Designing a minibinder against an antibiotic biosynthesis monooxygenase

The target was an antibiotic biosynthesis monooxygenase from Pseudomonadota, possibly one domain of the protein. Its site spanned helices and neighbouring strands, mixing hydrophobic patches with charged side chains.

Target sequence: MFIRCAFFKGQVKPGMEQAFNRHVHETLVPLWTRFPGALEVRVLRQLESDVGDPELAMVLSIRYATREDIARALDSPVRYESREASKALFDMFDGTVFHTVFSADEFPLPAA

The starting binder, a helical protein of 77 residues: MSDEEKKKKAEAMLKYAKKLLKRYIEVRGEGGDEIYYYDITYQLDFLFDFAEEIEAEDLLEQAEDVLEKAEEILEER

Predicted starting complex, target first:
């Protein structure tokens, strides 16, 4: 299986944390969760890092079955809508965004 | 955003797009290679907005060159 991440490298601007979080949860999450083929959407916020760097304001993580599913999602109308809606975050966020695709193995935990 | 912040972001976006284009050229024709096209155009979409607002013609020219090359690879499929 595959996980595509968007890394928001940097920091939310001082005084804009609530506006950033509101835009993410009220505007972007409803779009990201509609990506065709998406199996799981996670929004990660950094609490700590043992090296203090890099600073990551947010990580968007979306799981897919295949790389072809990722490509299909990226060419969808809702993805282009989410790209437009994401422009507002750059006014609230001091940094840049990059994407990485991971091949991922998932392992069941032992039965409780 | 200030003009300086827009320029800094646009320059970073161009750097990412150029690295992505280099990889796209290396892997073209492989299954799933179009993901690079979508990642390139993600960076370029924001870059075009910022560079146009600050009239950064050099950044616009470089971004257009990257886009043209990425489109050529996509169309070869």

Every structure and binding outcome here was computed, and nothing was measured. Each variant was made by editing the best binder so far, called the parent sequence, and was judged against it.

1. With Glu5 to Asp, Tyr16 to His, Tyr38 to Ile and Tyr42 to Trp, the binder's predicted hold on the target loosened. His16 lost the hydrogen bond to target Thr96, and Ile38 lost those to target Asp75 and Arg79. Asp5 kept the salt bridge to target Lys13 and Trp42 reached target Phe90, but that apparently did not compensate.

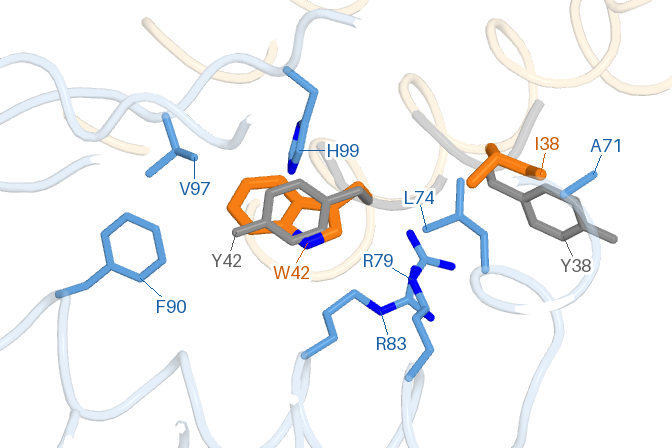
Tyr42 to Trp and Tyr38 to Ile, old side chains gray and new ones orange, with target residues including Leu74, Arg83 and Phe90 in blue. Only one of the repeated predictions is pictured each time, with dashes for its possible hydrogen bonds; the text goes by what most predictions agree on, which may be fewer bonds.

2. Per the model, Met13 to Leu probably impaired recognition of the target. Methionine had rested against target Phe90, whereas leucine met target Thr96 instead. The longer, unbranched side chain seemed better suited to reaching that ring.

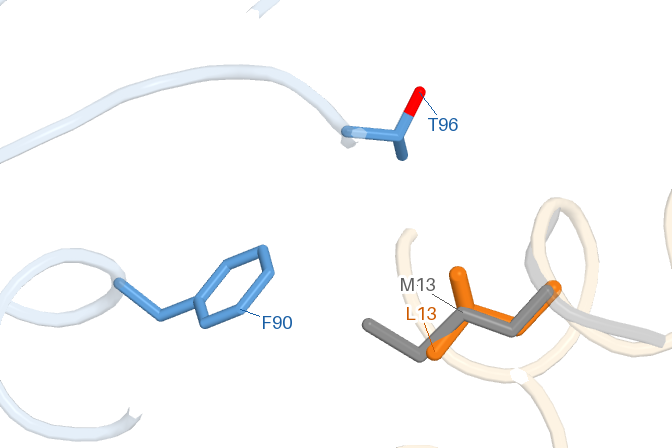
Met13 to Leu, with target Phe90 and Thr96.

3. Introducing Glu5 to Asp, Ile35 to Arg, Asp39 to Lys and Asp45 to Glu gave a steep decline in predicted binding. The binder could not be placed reliably. Plausibly, Lys39 repelled target Arg4, the aspartate's former partner, and Arg35 suited the hydrophobic patch at target Ile70 and Ala71 poorly.

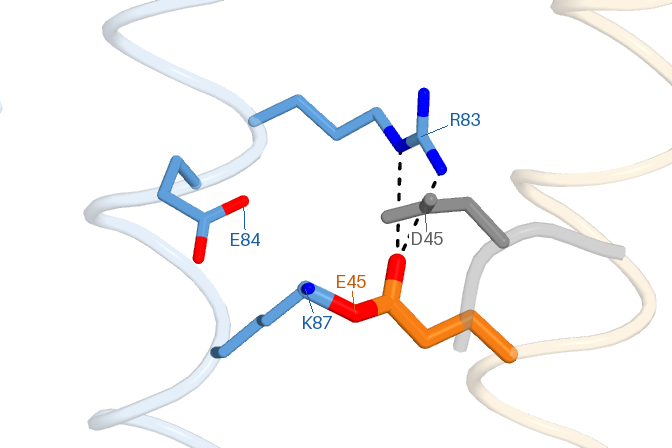
Asp45 to Glu, with target Arg83, Glu84 and Lys87.

4. With Lys9 to Gly, Ile35 to Tyr, Asp45 to Pro and Asp49 to Ala, the modelled hold loosened greatly, leaving no trustworthy pose. Lys9 had hydrogen-bonded to the backbone of target Phe93 and Gly95, and both aspartates had paired with target Lys87. Besides removing those groups, the edits put glycine and proline into helices, which may have destabilized them.

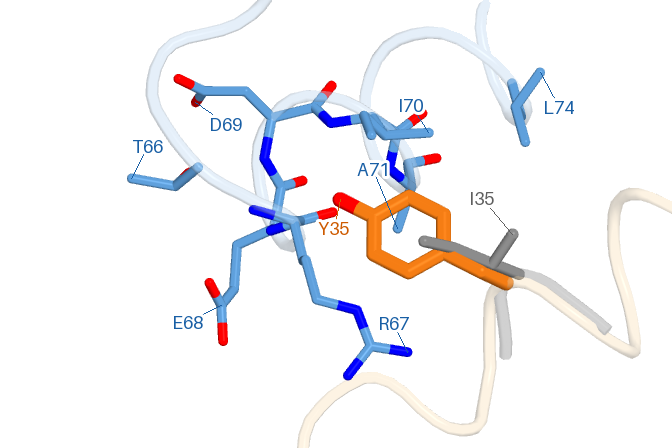
Ile35 to Tyr, overlaid on the parent's pose beside target Arg67, Ile70 and Ala71.

5. Per the model, Gly32 to Asn probably enhanced recognition. This loop glycine had only grazed target Arg67, while asparagine lay against both Arg67 and Glu68 and hydrogen-bonded to the latter's backbone. That foothold apparently outweighed losing the hydrogen bond from binder Tyr38 to target Asp75, and the variant became the parent sequence.

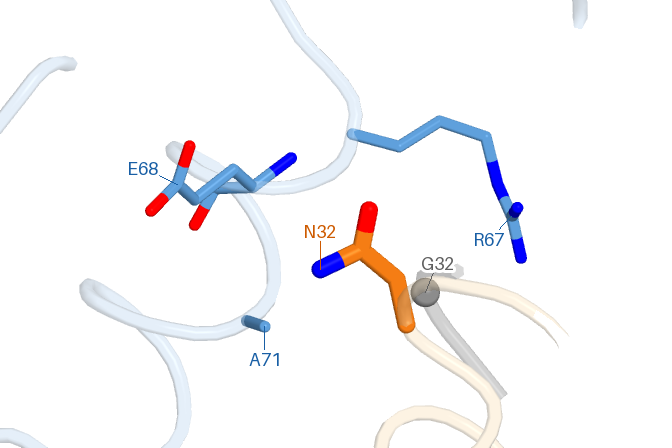
Gly32 to Asn, with target Arg67, Glu68 and Ala71.

6. Introducing Met1 to Leu and Asp49 to Asn brought a decline in predicted binding. Leu1 merely brushed target Phe90, where methionine had packed, and neutral Asn49 lost the salt bridge to target Lys87. Either loss could have been responsible.

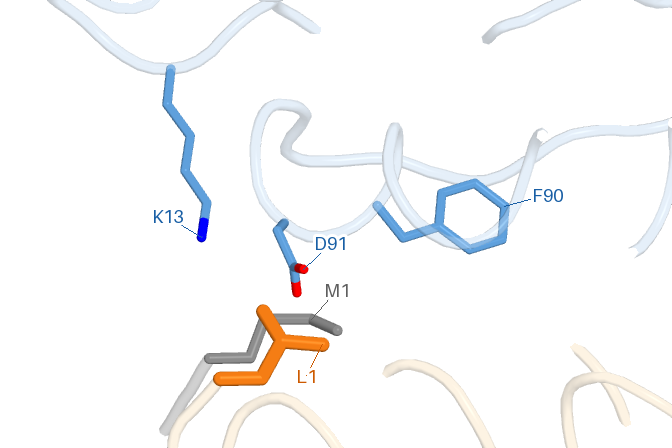
Met1 to Leu, with target Lys13, Phe90 and Asp91.

7. With Lys8 to Arg, Thr41 to Glu, Phe50 to Trp and Glu55 to Gly, the predicted hold was essentially unchanged. Arg8 gained a salt bridge to target Asp94, and Glu41 paired with target Arg79 and Arg83. Trp50 stayed on target Phe90, and position 55 made no lasting contact. The added charge pairs brought no net benefit, so the parent sequence stood.

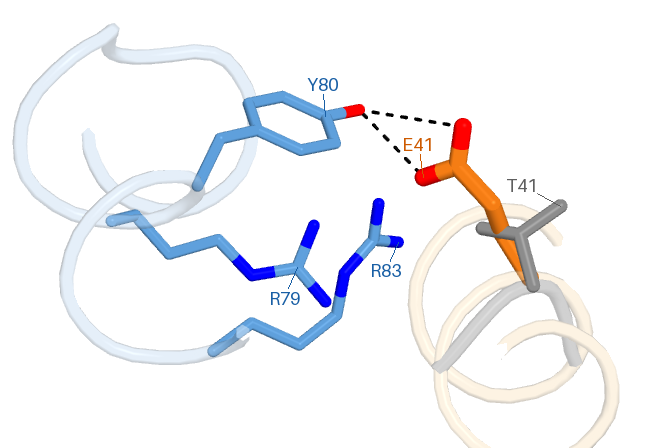
Thr41 to Glu, with target Arg79, Tyr80 and Arg83.

8. Per the model, Met1 to Phe with Gln43 to Val probably impaired recognition severely, and no dependable pose emerged. Gln43, in the second helix, had hydrogen-bonded to the backbone of target Val97. Valine's side chain cannot do that and favors helices less, though a rigid ring replacing Met1 beside target Phe90 may also have mattered.

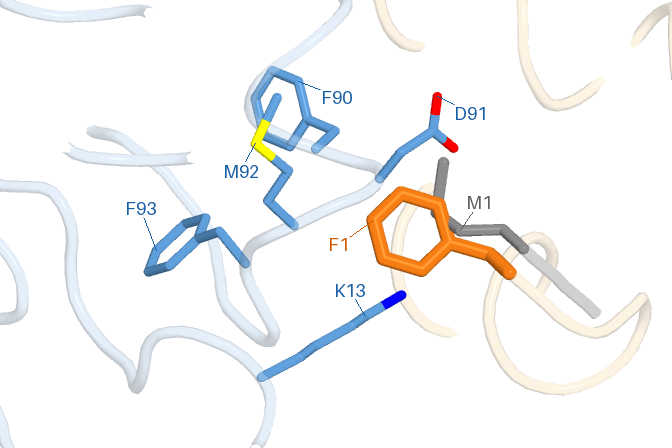
Met1 to Phe, overlaid on the parent's pose near target Lys13, Phe90 and Asp91.

9. Introducing Thr41 to Glu alone produced no real shift in predicted binding. Threonine had hydrogen-bonded to target Arg83 through its backbone, whereas glutamate formed salt bridges with target Arg79 and Arg83 and hydrogen-bonded to target Tyr80. Perhaps the cost of stripping water from these groups cancelled the gain. The edit was not kept.

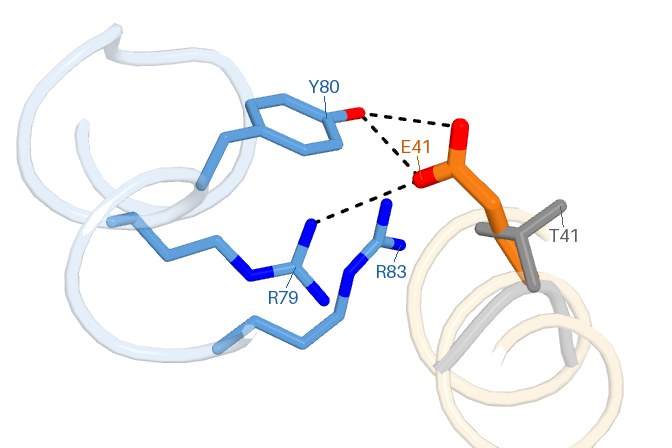
Thr41 to Glu beside target Arg79, Tyr80 and Arg83.

10. With Glu76 to Ala, the computed hold stayed about the same. Neither residue at this third-helix position engaged the target consistently, which probably explained the indifference. The parent sequence was retained.

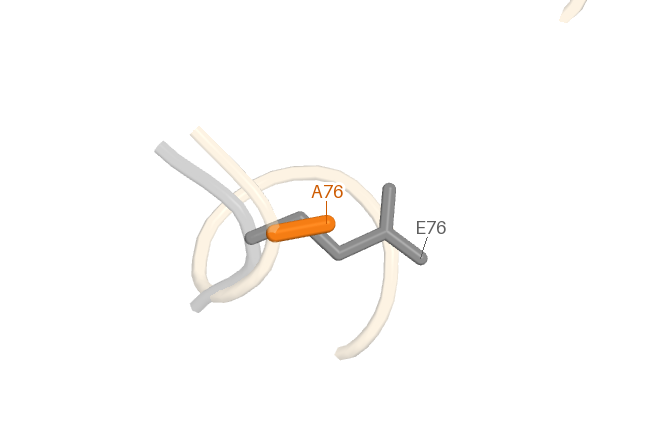
Glu76 to Ala, with no target residue near enough to draw.

11. Per the model, Gly31 to Pro with Phe46 to Met probably enhanced recognition. Pro31 kept the backbone hydrogen bond to target Arg67 and may have stiffened the loop. Met46 stayed against target Lys87 and Phe90 while leaving Arg83, and binder Tyr38 regained its hydrogen bond to target Asp75. Neither edit was tested alone, and both were carried forward.

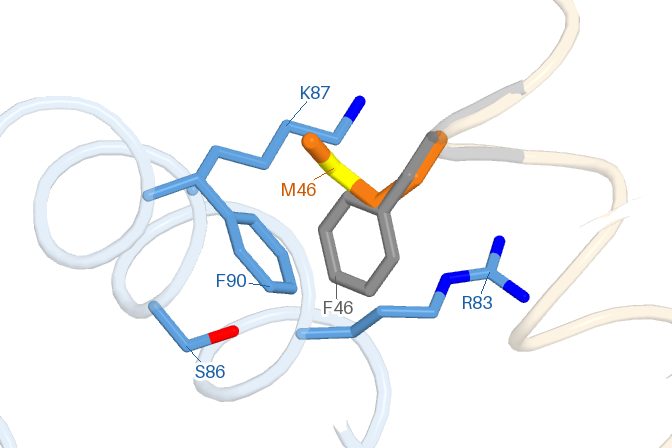
Phe46 to Met, with target Arg83, Lys87 and Phe90.

12. Introducing Thr41 to Glu and Glu55 to Gly gave no appreciable shift in predicted binding. Where threonine now only skimmed target Arg83, glutamate engaged target Arg79 and Tyr80, again without evident profit. Loop position 55 remained outside the interface, and neither edit was kept.

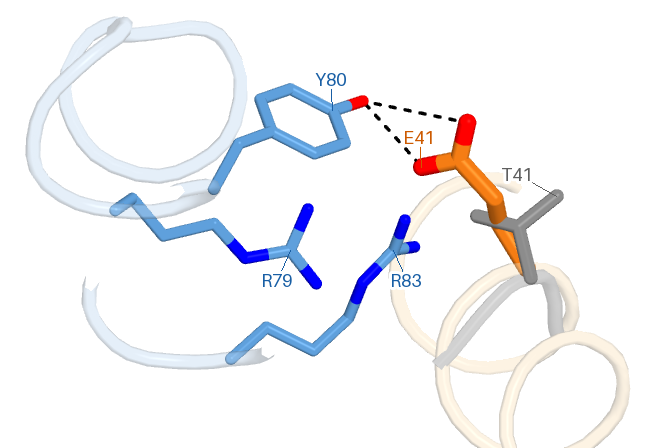
Thr41 to Glu near target Arg79, Tyr80 and Arg83.

13. With Met1 to Arg and Tyr38 to His, the modelled hold loosened. Arg1 traded contact with target Phe90 for a salt bridge to target Asp91. His38 still touched target Leu74 and Asp75 but lost the hydrogen bonds to Asp75 and Arg79. Binder Asp49 also lost its salt bridge to target Lys87, so the cost may have been shared.

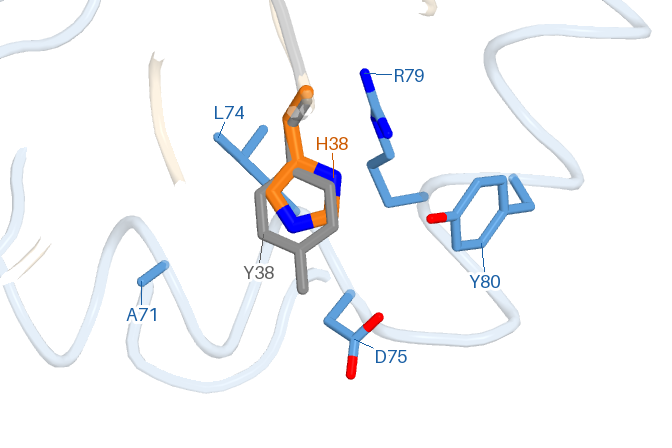
Tyr38 to His, with target Leu74, Asp75 and Arg79.

14. Per the model, Pro31 to Gly, Asp39 to Asn, Gln43 to Tyr and Met46 to Phe probably impaired recognition severely, leaving the binder's placement uncertain. Gly31 and Phe46 had been tolerated earlier, so suspicion fell on the other edits, which removed the charge paired with target Arg4 and the amide bonded to target Val97.

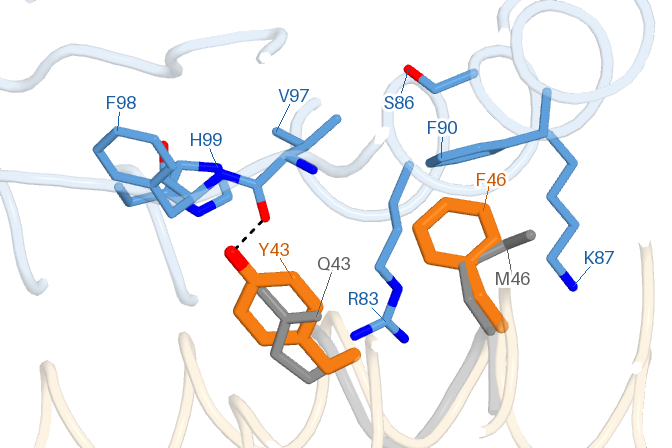
Met46 to Phe and Gln43 to Tyr, with target Lys87, Phe90, Val97 and His99.

15. Introducing Pro31 to Asp and Tyr38 to Lys brought a large decline in predicted binding. Asp31 lost the backbone hydrogen bond to target Arg67, and binder Asn32 no longer lay against target Glu68. Lys38 kept contact with target Leu74 and paired with Asp75, but that salt bridge apparently could not offset the missing ring and weakened loop contacts.

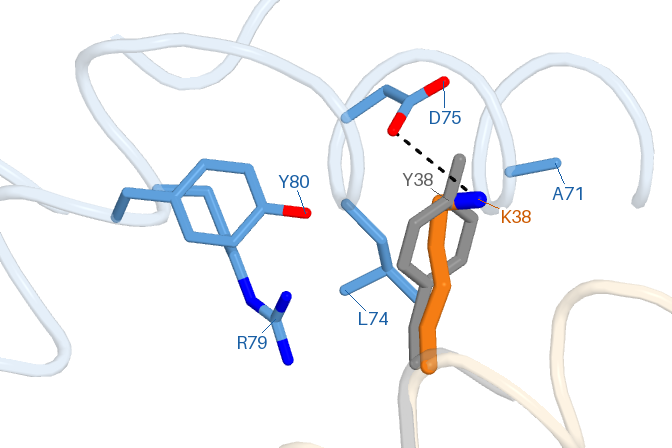
Tyr38 to Lys, with target Leu74, Asp75 and Arg79.

16. With Met1 to His, Asn32 to Asp, Glu34 to Tyr and Asp49 to Gln, the predicted hold loosened sharply. His1 left target Phe90, and Gln49 lost the salt bridge to target Lys87. Asp32 paired with target Arg67 but sat near the like charge of Glu68, a possible further penalty. Tyr34 simply preserved the contact with target Ala71.

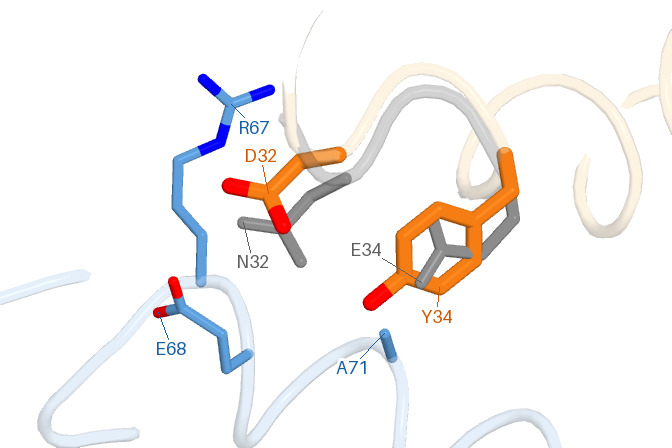
Asn32 to Asp and Glu34 to Tyr, with target Arg67, Glu68 and Ala71.

17. Per the model, Pro31 to Val, Tyr38 to Pro, Asp39 to Met and Phe50 to Gly probably impaired recognition drastically. Without a credible pose, the causes could only be inferred. Pro38 and Gly50 may have disrupted the second helix while removing rings from target Leu74 and Phe90, and Met39 offered no charge for target Arg4.

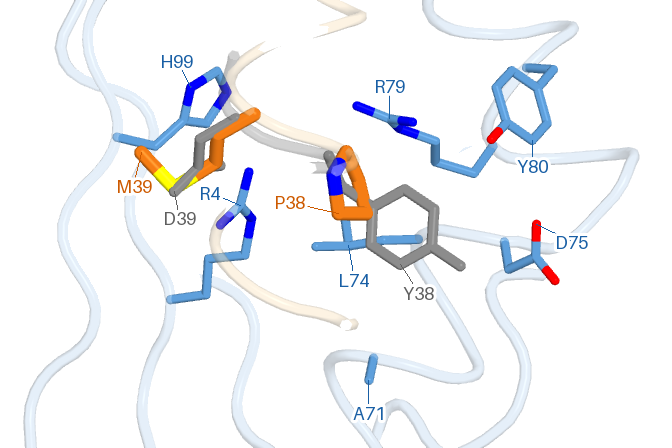
Tyr38 to Pro and Asp39 to Met, overlaid on the parent's pose near target Arg4, Leu74 and Asp75.

18. Introducing Ala12 to Val, Arg28 to Ala, Tyr42 to Phe and Glu55 to Gly gave an improvement in predicted binding. Val12 settled against target Thr96, which alanine had scarcely reached, although binder Tyr16 lost its hydrogen bond there. Phe42 kept tyrosine's contacts with target Arg83, Val97 and His99, while positions 28 and 55 stayed off the interface. Closer packing was a plausible cause, but no edit was isolated, and all were kept.

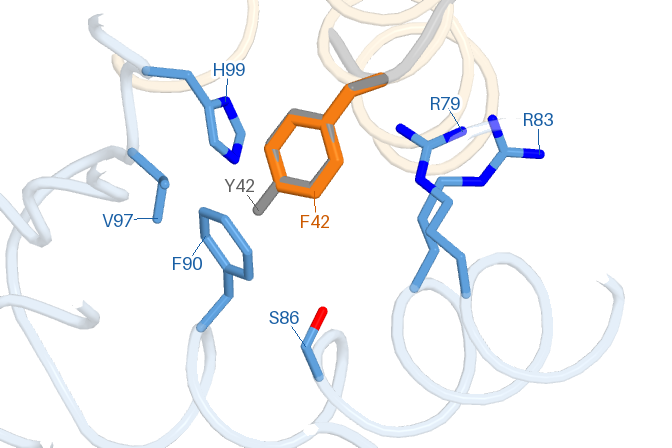
Tyr42 to Phe, with target Arg83, Val97 and His99.

That variant was the best overall, with predicted binding far better than at the start. It carried Ala12 to Val, Arg28 to Ala, Gly31 to Pro, Gly32 to Asn, Tyr42 to Phe, Phe46 to Met and Glu55 to Gly.

Final sequence: MSDEEKKKKAEVMLKYAKKLLKRYIEVAGEPNDEIYYYDITFQLDMLFDFAEEIGAEDLLEQAEDVLEKAEEILEER

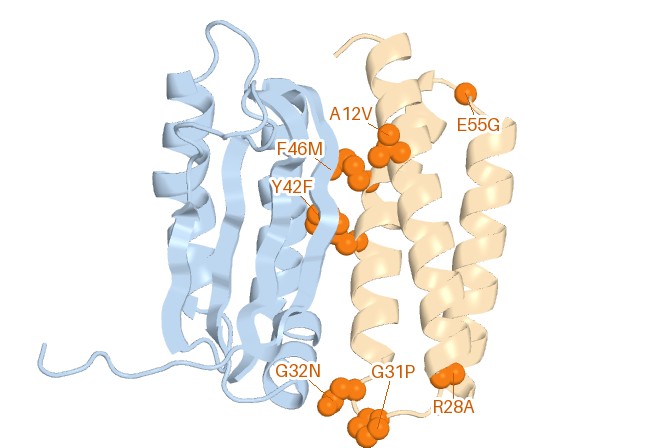
The whole final complex, target pale blue and binder pale orange, with side chains that differ from the start as orange spheres.

The predictions favored a binder that surrounded target Phe90 with hydrophobic side chains, here Met1, Met13, Met46 and Phe50. They also favored tyrosine at binder position 38 against target Leu74 and Asp75, an aromatic ring at 42 and, with less certainty, valine at 12 and proline at 31. The neutral amide of binder Asn32, beside target Arg67 and Glu68, was the only gain traced to a single edit.

The favored polar contacts came from binder Asp39 facing target Arg4, binder Asp45 and Asp49 facing target Lys87, and binder Lys9 and Gln43 reaching the target's strand backbone, though these were only edited in combinations. Extra salt bridges from position 41 added nothing evident. The predictions argued against withdrawing side chains from target Phe90, neutralizing or reversing the paired acids, and putting proline or glycine into the contacting helices.